User: The target is the sulfur relay protein DsrH from Piscirickettsiaceae: MLFILNKNNCIARMHIENAAKGDIILLIEEAVYAAIENNQPRLASDAKVYALEPDMQARGITAKQCQCDTEYVDYNGFVELVATNNPVRSAF

The starting nanobody is: QVQLVESGGGLVQSGDSLRLSCTASGRLFDFHRVGWYRQAPGKRRELVADIIYEKPPRYADSVKGRFTISRDNTKDTVYLQMNSLKPEDTAVYYCNAREFYRPREYWGKGTQVTVSS

Predicted complex (target, then binder):
């Protein structure tokens, strides 16, 4: 299941921590801060975690600062994620 | 579509060295992560080593100090130098690459490494 998270809060952290193998987490807007290496929550090793690269750029976050398991998508990659992963859930 | 082709596997004796190569049919610099996994019979596939863009190489604890991963973007090739090989290193070794900016991942077909005692 694809989870789109737009905030870096307790609810977002719970989704990241409880993600199972085959789940996908997409971090957008303020949620991209969860990708930073020394930040909580720790990214789940069994789920794929993507960060929207334009939202990272807007906040001055570089790949060098991010956890090793973080993947990156541009807007076209975001559309591809949504198109290939149904159902989709948003969490706030 | 990108194809990954592994080579350099074979049968060697304990203590020997072996160098694996993985050549991409596309441009290697288009990938933010490239690496090597291995799968022994009856075991799950495990990460051996990878190179992540702008980060130091990572290694499994069981191979640290013995294996070295490197990449040559001019040849679109990733290498795994395997020194001091042990029978427990026997496995099929797979190359893996993950694209920048697209949720796409590629696997090679694998190359067999067999280490006799």
């Amino acid at each position: 299941m694809l989870f789109i998270l737009n905030k870096n809060n307790c609810i977002a952290r719970m989704h990241i921590e409880n993600a199972a193998k085959g789940d996908i987490i997409l971090l957008i807007e303020e949620a991209v801060y969860a990708a930073i290496e020394n930040n909580q929550p720790r990214l789940a090793s069994d789920a794929k975690v993507y960060a929207l690269e334009p939202d990272m750029q807007a906040r001055g976050i570089t790949a060098k600062q991010c956890q090793c398991d973080t993947e990156y998508v541009d807007y076209n990659g975001f559309v591809e994620l949504v198109a290939t992963n149904n159902p989709v859930r948003s969490a706030f | 579509q990108v194809q990954l082709v592994e080579s350099g596997g074979g049968l060697v004796q304990s203590g020997d060295s072996l160098r694996l190569s993985c050549t991409a049919s596309g441009r290697l610099f288009d990938f933010h992560r490239v690496g090597w996994y291995r799968q022994a019979p009856g075991k799950r596939r495990e990460l051996v080593a990878d190179i992540i863009y702008e980060k130091p190489p990572r290694y499994a604890d069981s191979v640290k100090g013995r294996f070295t991963i490197s990449r040559d973007n001019t040849k679109d090739t990733v290498y795994l130098q395997m020194n001091s090989l042990k029978p427990e290193d026997t496995a099929v070794y797979y190359c893996n690459a993950r694209e920048f900016y697209r949720p796409r991942e590629y696997w090679g077909k694998g190359t067999q490494v067999t280490v006799s005692s």

Where does it sit?

Reply: It covers a largely acidic surface centred on the target's C66–T70 loop, its E71–V73 strand and the helix carrying N76, G77, E80 and L81. CDR1 and CDR2 meet the loop, while CDR3 follows the strand toward the helix. Residues are numbered sequentially along each chain, not by an antibody scheme. All structures and binding effects here are model predictions, so experiments might show something different.

User: Each trial mutates the parent, the best design so far. What does I52M/K55R do in CDR2?

Reply: Predicted affinity is lower, and the parent stays. I52 rests on target C68, as does K55, which also forms a salt bridge with target E37 and hydrogen bonds to the backbone of K64 and C66. The variant has no reliable pose. Arginine keeps the charge but may fit less well, though methionine could equally be responsible.

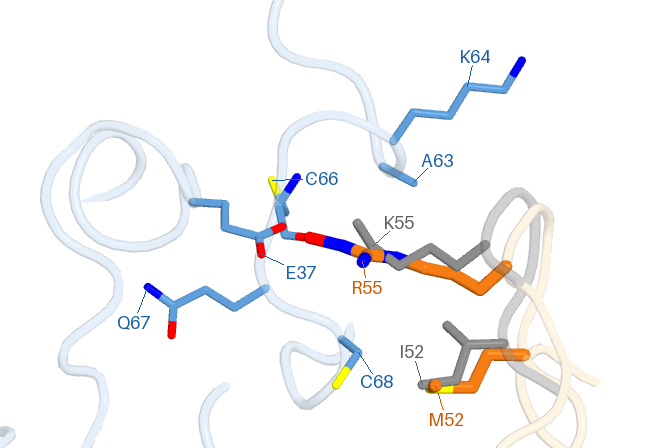
I52M/K55R near target E37, K64, C66 and C68, with old side chains gray, new ones orange and target residues blue. Here and below, any dashes link polar atoms that lie close in one sampled model; only those that persist from model to model count as bonds in the text.

User: What about R102F in CDR3?

Reply: Predicted binding is essentially unchanged, so the mutation is not kept. R102 pairs with target D74 and touches N76, whereas phenylalanine lies against N76, G77 and E80. Binder Y101 gains contact with target Y72 and V73, but R104 loses its salt bridge to target E80. The extra packing seems to offset the lost charge pairs.

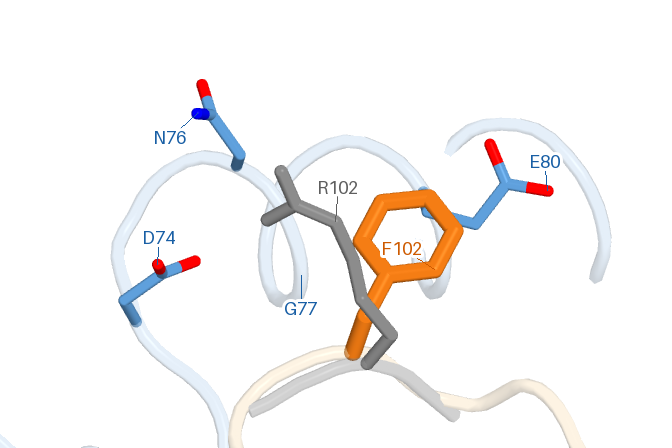
R102F with target D74, N76, G77 and E80.

User: And F100W/Y101W, also in CDR3?

Reply: This is a better predicted binder, and it becomes the parent. F100 only grazes target Y72, while W100 packs against both Y72 and A63. W101 keeps the tyrosine's contacts with target E53 and D74 and its backbone hydrogen bonds with Y72 and D74, and adds packing on Y72.

The larger rings probably cover this surface more fully, though the trial cannot divide the credit. The gain comes even though binder R33 loses a hydrogen bond to the target's C68 backbone and framework R44 approaches the like-charged target K21.

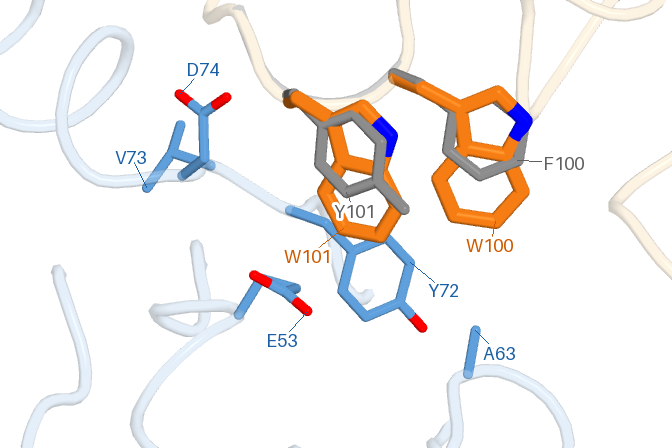
F100W/Y101W with target E53, A63, Y72 and D74.

User: How does R102T/E105W fare?

Reply: Predicted binding is much weaker. In this parent R102 only brushes the target, while E105 forms a salt bridge with target K48. Tryptophan cannot supply that negative charge, which may explain the drop, but the variant's placement is uncertain and threonine may contribute too.

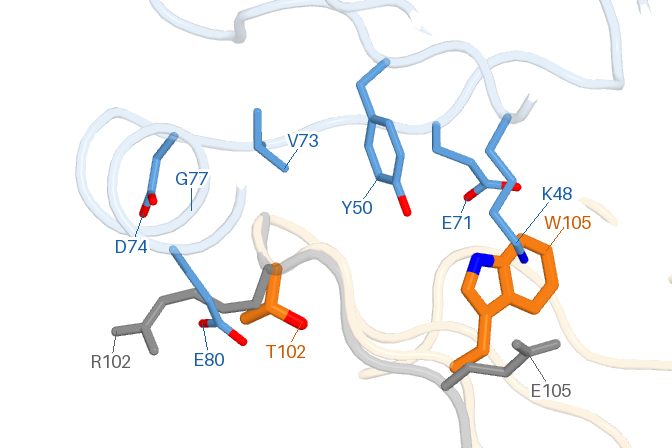
R102T/E105W with target K48, D74, G77 and E80.

User: What happens with R33K in CDR1?

Reply: Predicted affinity is about the same, and the parent keeps R33. Lysine preserves the salt bridge with target D69, suggesting that either positive side chain serves. Binder R44 is no longer close to target K21, with no evident net benefit.

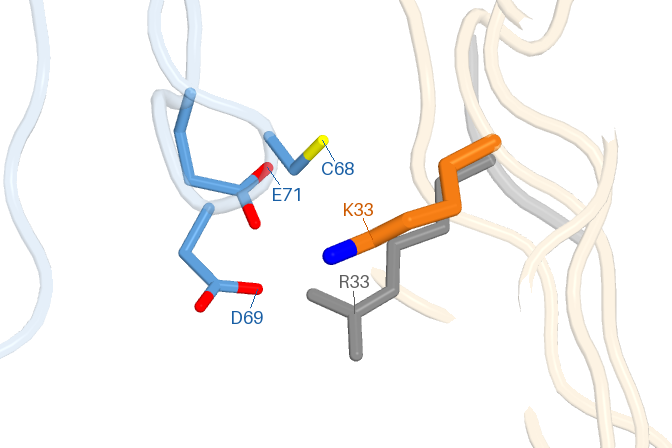
R33K with target C68, D69 and E71.

User: And R58T in CDR2?

Reply: It is a poorer predicted binder. R58 lies against target C68 and forms a salt bridge with D69, while the short, neutral threonine makes no lasting contact. Binder R33 regains its hydrogen bond to the C68 backbone, but that apparently cannot replace arginine's reach and charge.

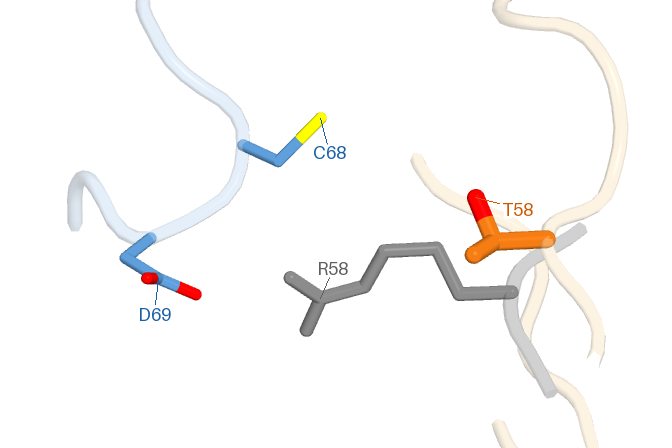
R58T with target C68 and D69.

User: What does P103S do in CDR3?

Reply: Predicted affinity is far lower. The proline nestles among target Y50, V73, G77, E80 and L81, a mostly nonpolar patch between strands and helix. Serine yields no dependable pose. It offers less nonpolar surface and frees a backbone that proline restrains, and either could matter.

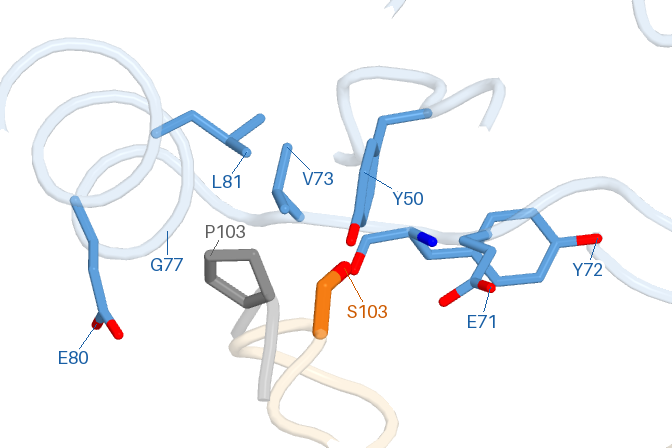
P103S overlaid on the parent's pose, with target Y50, V73, G77, E80 and L81.

User: How about E54Y in CDR2?

Reply: The variant is a much poorer predicted binder and cannot be placed with confidence. E54 lies against target K64. That modest contact hardly explains so large an effect, although a negative charge beside the lysine plausibly helps, and tyrosine removes it.

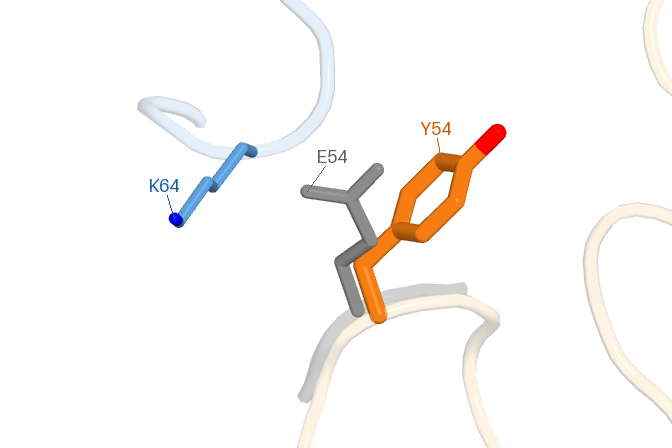
E54Y overlaid on the parent's pose, with target K64.

User: What comes of K55N/P103T?

Reply: Predicted binding is far weaker, with no trustworthy pose. Asparagine is neutral and shorter than K55, so it is unlikely to bridge target E37 and the backbone of K64 and C66. Threonine removes the proline ring from the patch around target Y50 and L81. Either change could account for the loss.

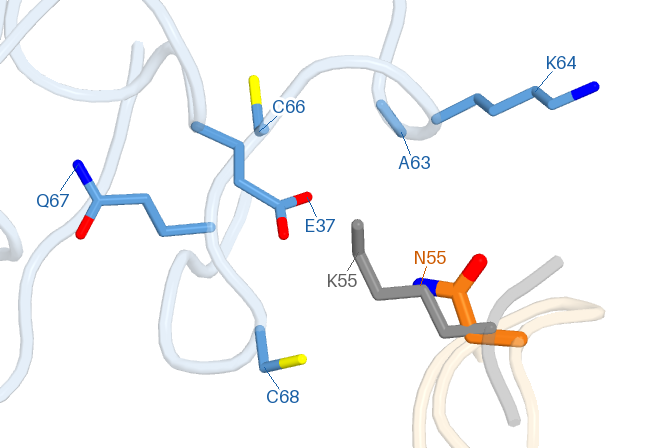
K55N overlaid on the parent's pose, with target E37, K64, C66 and C68.

User: What about R33Y?

Reply: Predicted affinity is lower. The salt bridge with target D69 goes, and tyrosine finds no stable contact in its place. Binder E54 also loses touch with target K64. An aromatic ring seems a poor substitute for a charge here.

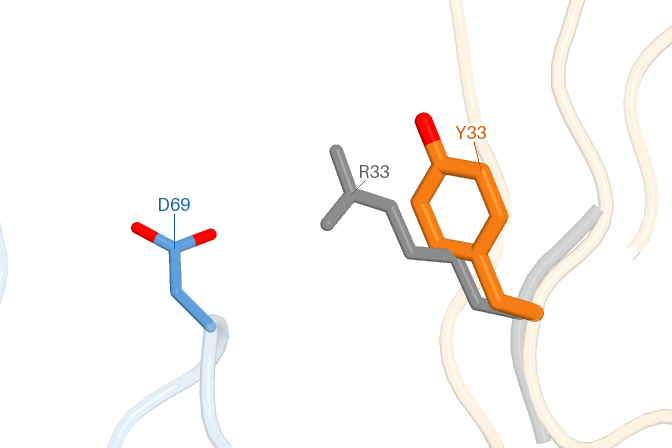
R33Y with target D69.

User: And R33G?

Reply: This is a poorer predicted binder than the parent. Glycine has no side chain to pair with target D69. Since lysine is tolerated while both a large and a tiny neutral residue cost something, position 33 probably depends on positive charge more than size.

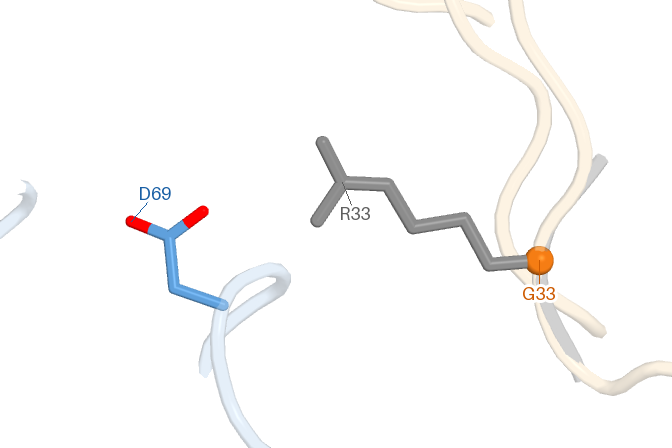
R33G with target D69.

User: What does R104L/E105L do in CDR3?

Reply: Predicted binding is much weaker, and the pose is unresolved. R104 pairs with target E80 and E105 with target K48, and leucine can form neither salt bridge. Both trials that replace E105 fare badly, but each carries a second mutation, so its own role remains uncertain.

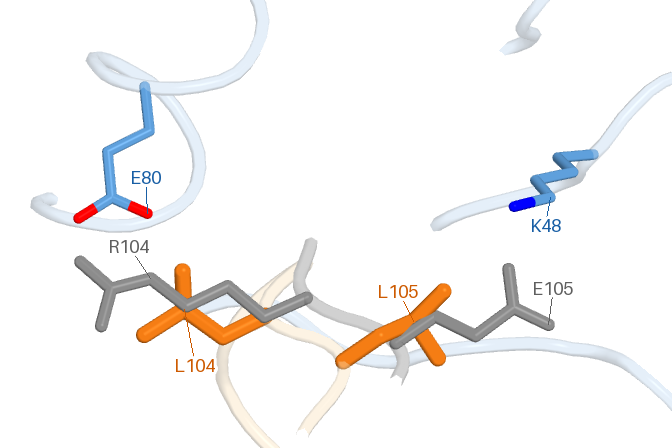
R104L/E105L with target K48 and E80.

User: How does P103L compare with the parent?

Reply: Its predicted affinity is far lower, and no convincing pose emerges. Leucine is nonpolar, like much of the target patch around Y50, V73 and L81, so that property is evidently not enough. Together with the serine result, this points to proline's compact shape or backbone restraint.

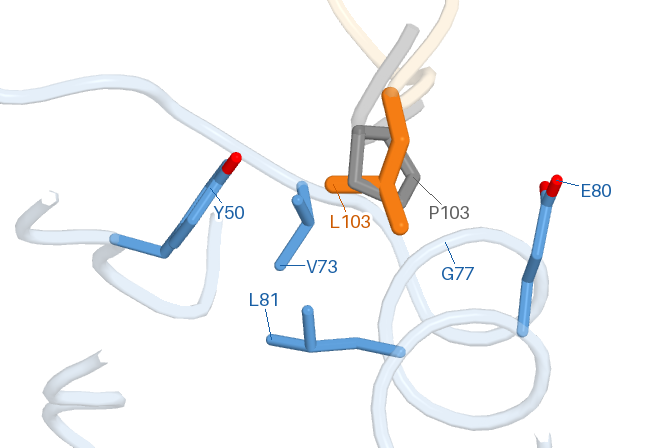
P103L with target Y50, V73, G77, E80 and L81.

User: And E54L?

Reply: It is a far poorer predicted binder, with no reliable placement. Leucine is closer to glutamate in size than tyrosine is, yet fares similarly. The loss of negative charge beside target K64 is therefore a likelier cause than bulk alone.

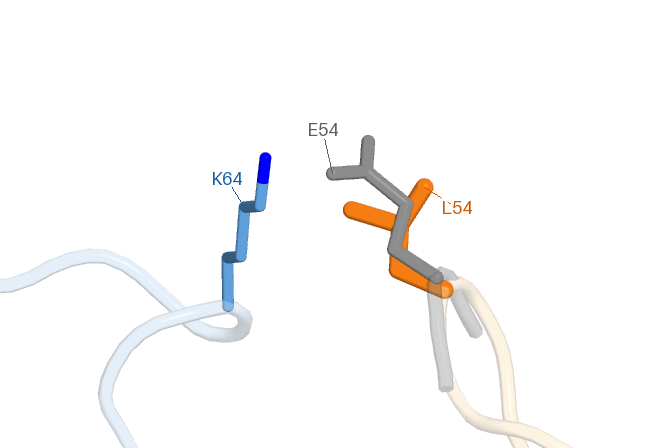
E54L with target K64.

User: What happens with Y53R/K55N in CDR2?

Reply: Predicted binding is much weaker. Binder Y53 only skims target A63, whereas K55 ties into target E37 and the K64–C68 stretch. Losing the lysine is a plausible cause, but there is no dependable pose, and the new arginine could also be unfavorable near target K64.

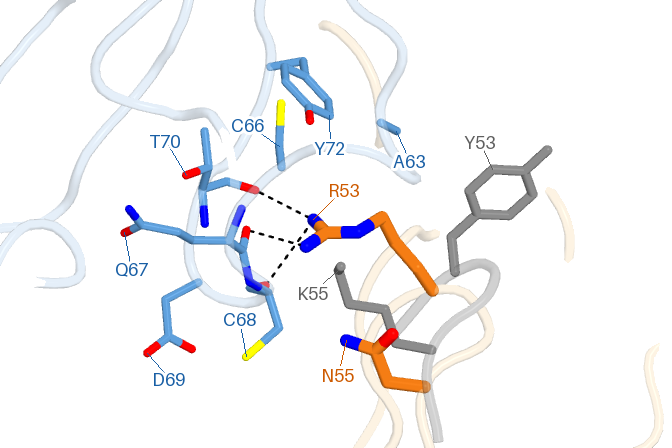
Y53R/K55N with target A63, C66, C68 and D69.

User: What about W100F, restoring the starting residue?

Reply: Predicted affinity is lower. Tryptophan packs against target A63 and Y72, while phenylalanine makes only glancing contact with Y72. Because W101 stays in place, this isolates a benefit from W100, probably through the reach of its larger ring.

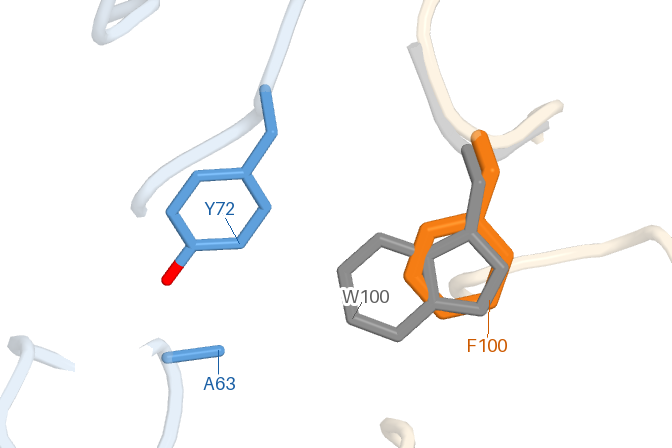
W100F with target A63 and Y72.

User: How does R98H fare in CDR3?

Reply: Predicted binding is stronger, and H98 joins the parent. Arginine's salt bridge with target E71 gives way to a hydrogen bond and packing against the same glutamate. The compact ring may fit this spot better, so a full charge pair need not be the best way to meet an acidic residue.

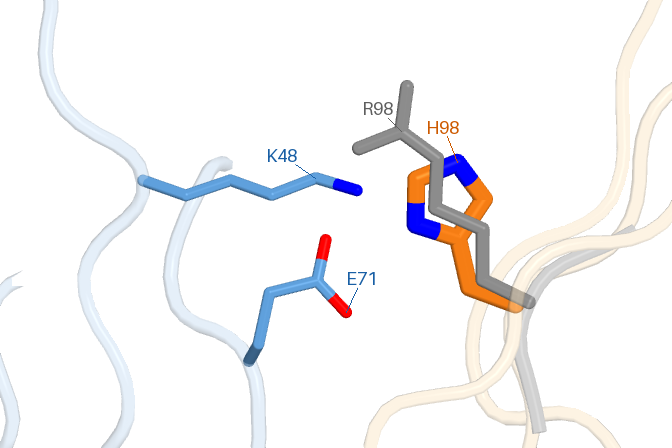
R98H with target K48 and E71.

User: And R102F in this parent?

Reply: It is a better predicted binder, and the mutation is kept. Here R102 only brushes target Y72, V73, G77 and E80. F102 packs against N76, G77 and E80 and makes a backbone hydrogen bond with Y72, although binder R104 again loses its salt bridge to E80.

The same mutation makes little difference in the starting design, where R102 has a salt bridge with target D74. With that pairing already absent, there is probably less to give up.

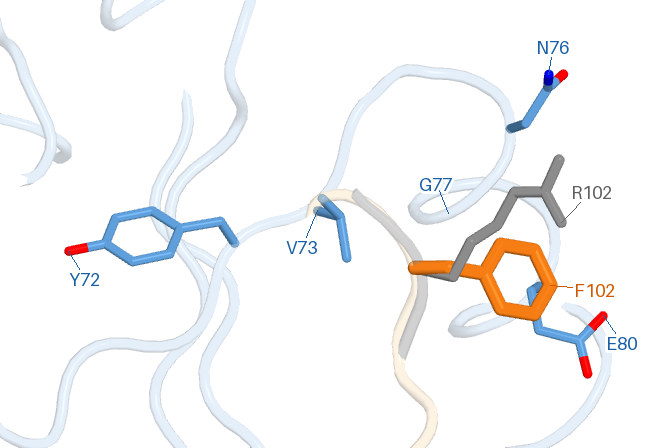
R102F with target Y72, N76, G77 and E80.

User: Which design is best overall?

Reply: It is the one carrying R98H/F100W/Y101W/R102F: QVQLVESGGGLVQSGDSLRLSCTASGRLFDFHRVGWYRQAPGKRRELVADIIYEKPPRYADSVKGRFTISRDNTKDTVYLQMNSLKPEDTAVYYCNAHEWWFPREYWGKGTQVTVSS

Its predicted affinity is far higher than the starting nanobody's, though the modelled interface is only moderately certain.

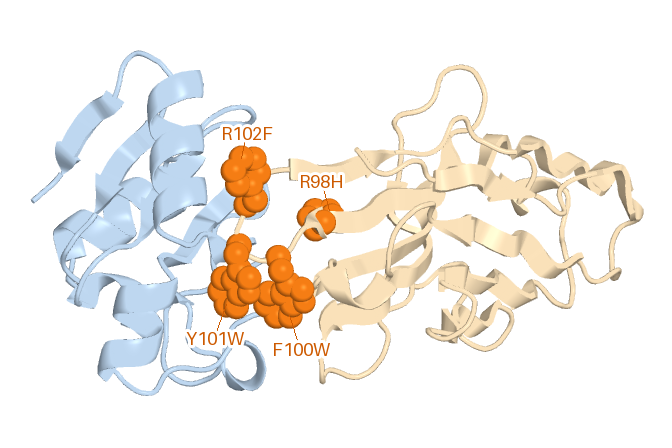
The final complex, with the target pale blue, the binder pale orange and side chains that differ from the start as orange spheres.

User: So what does this target want from a binder?

Reply: The predictions favor an aromatic CDR3 laid along the target's strand and helix. That means H98 against target E71, W100 over A63 and Y72, and F102 on N76, G77 and E80. W101 pairs its backbone with target Y72 and D74, though its side chain's benefit is not tested alone. Position 103 favors proline against the target's Y50, V73 and L81.

Around that core, they favor matched charges: arginine or lysine at 33 and arginine at 58 for target D69, and glutamate at 54 for target K64. K55 facing target E37 and E105 facing target K48 also look worth keeping, although they change only alongside other residues. R104's bridge to target E80 appears dispensable when F102 is present.

They argue against neutral replacements at 33, 54 and 58, a smaller ring at 100, and any of the tested substitutes for P103.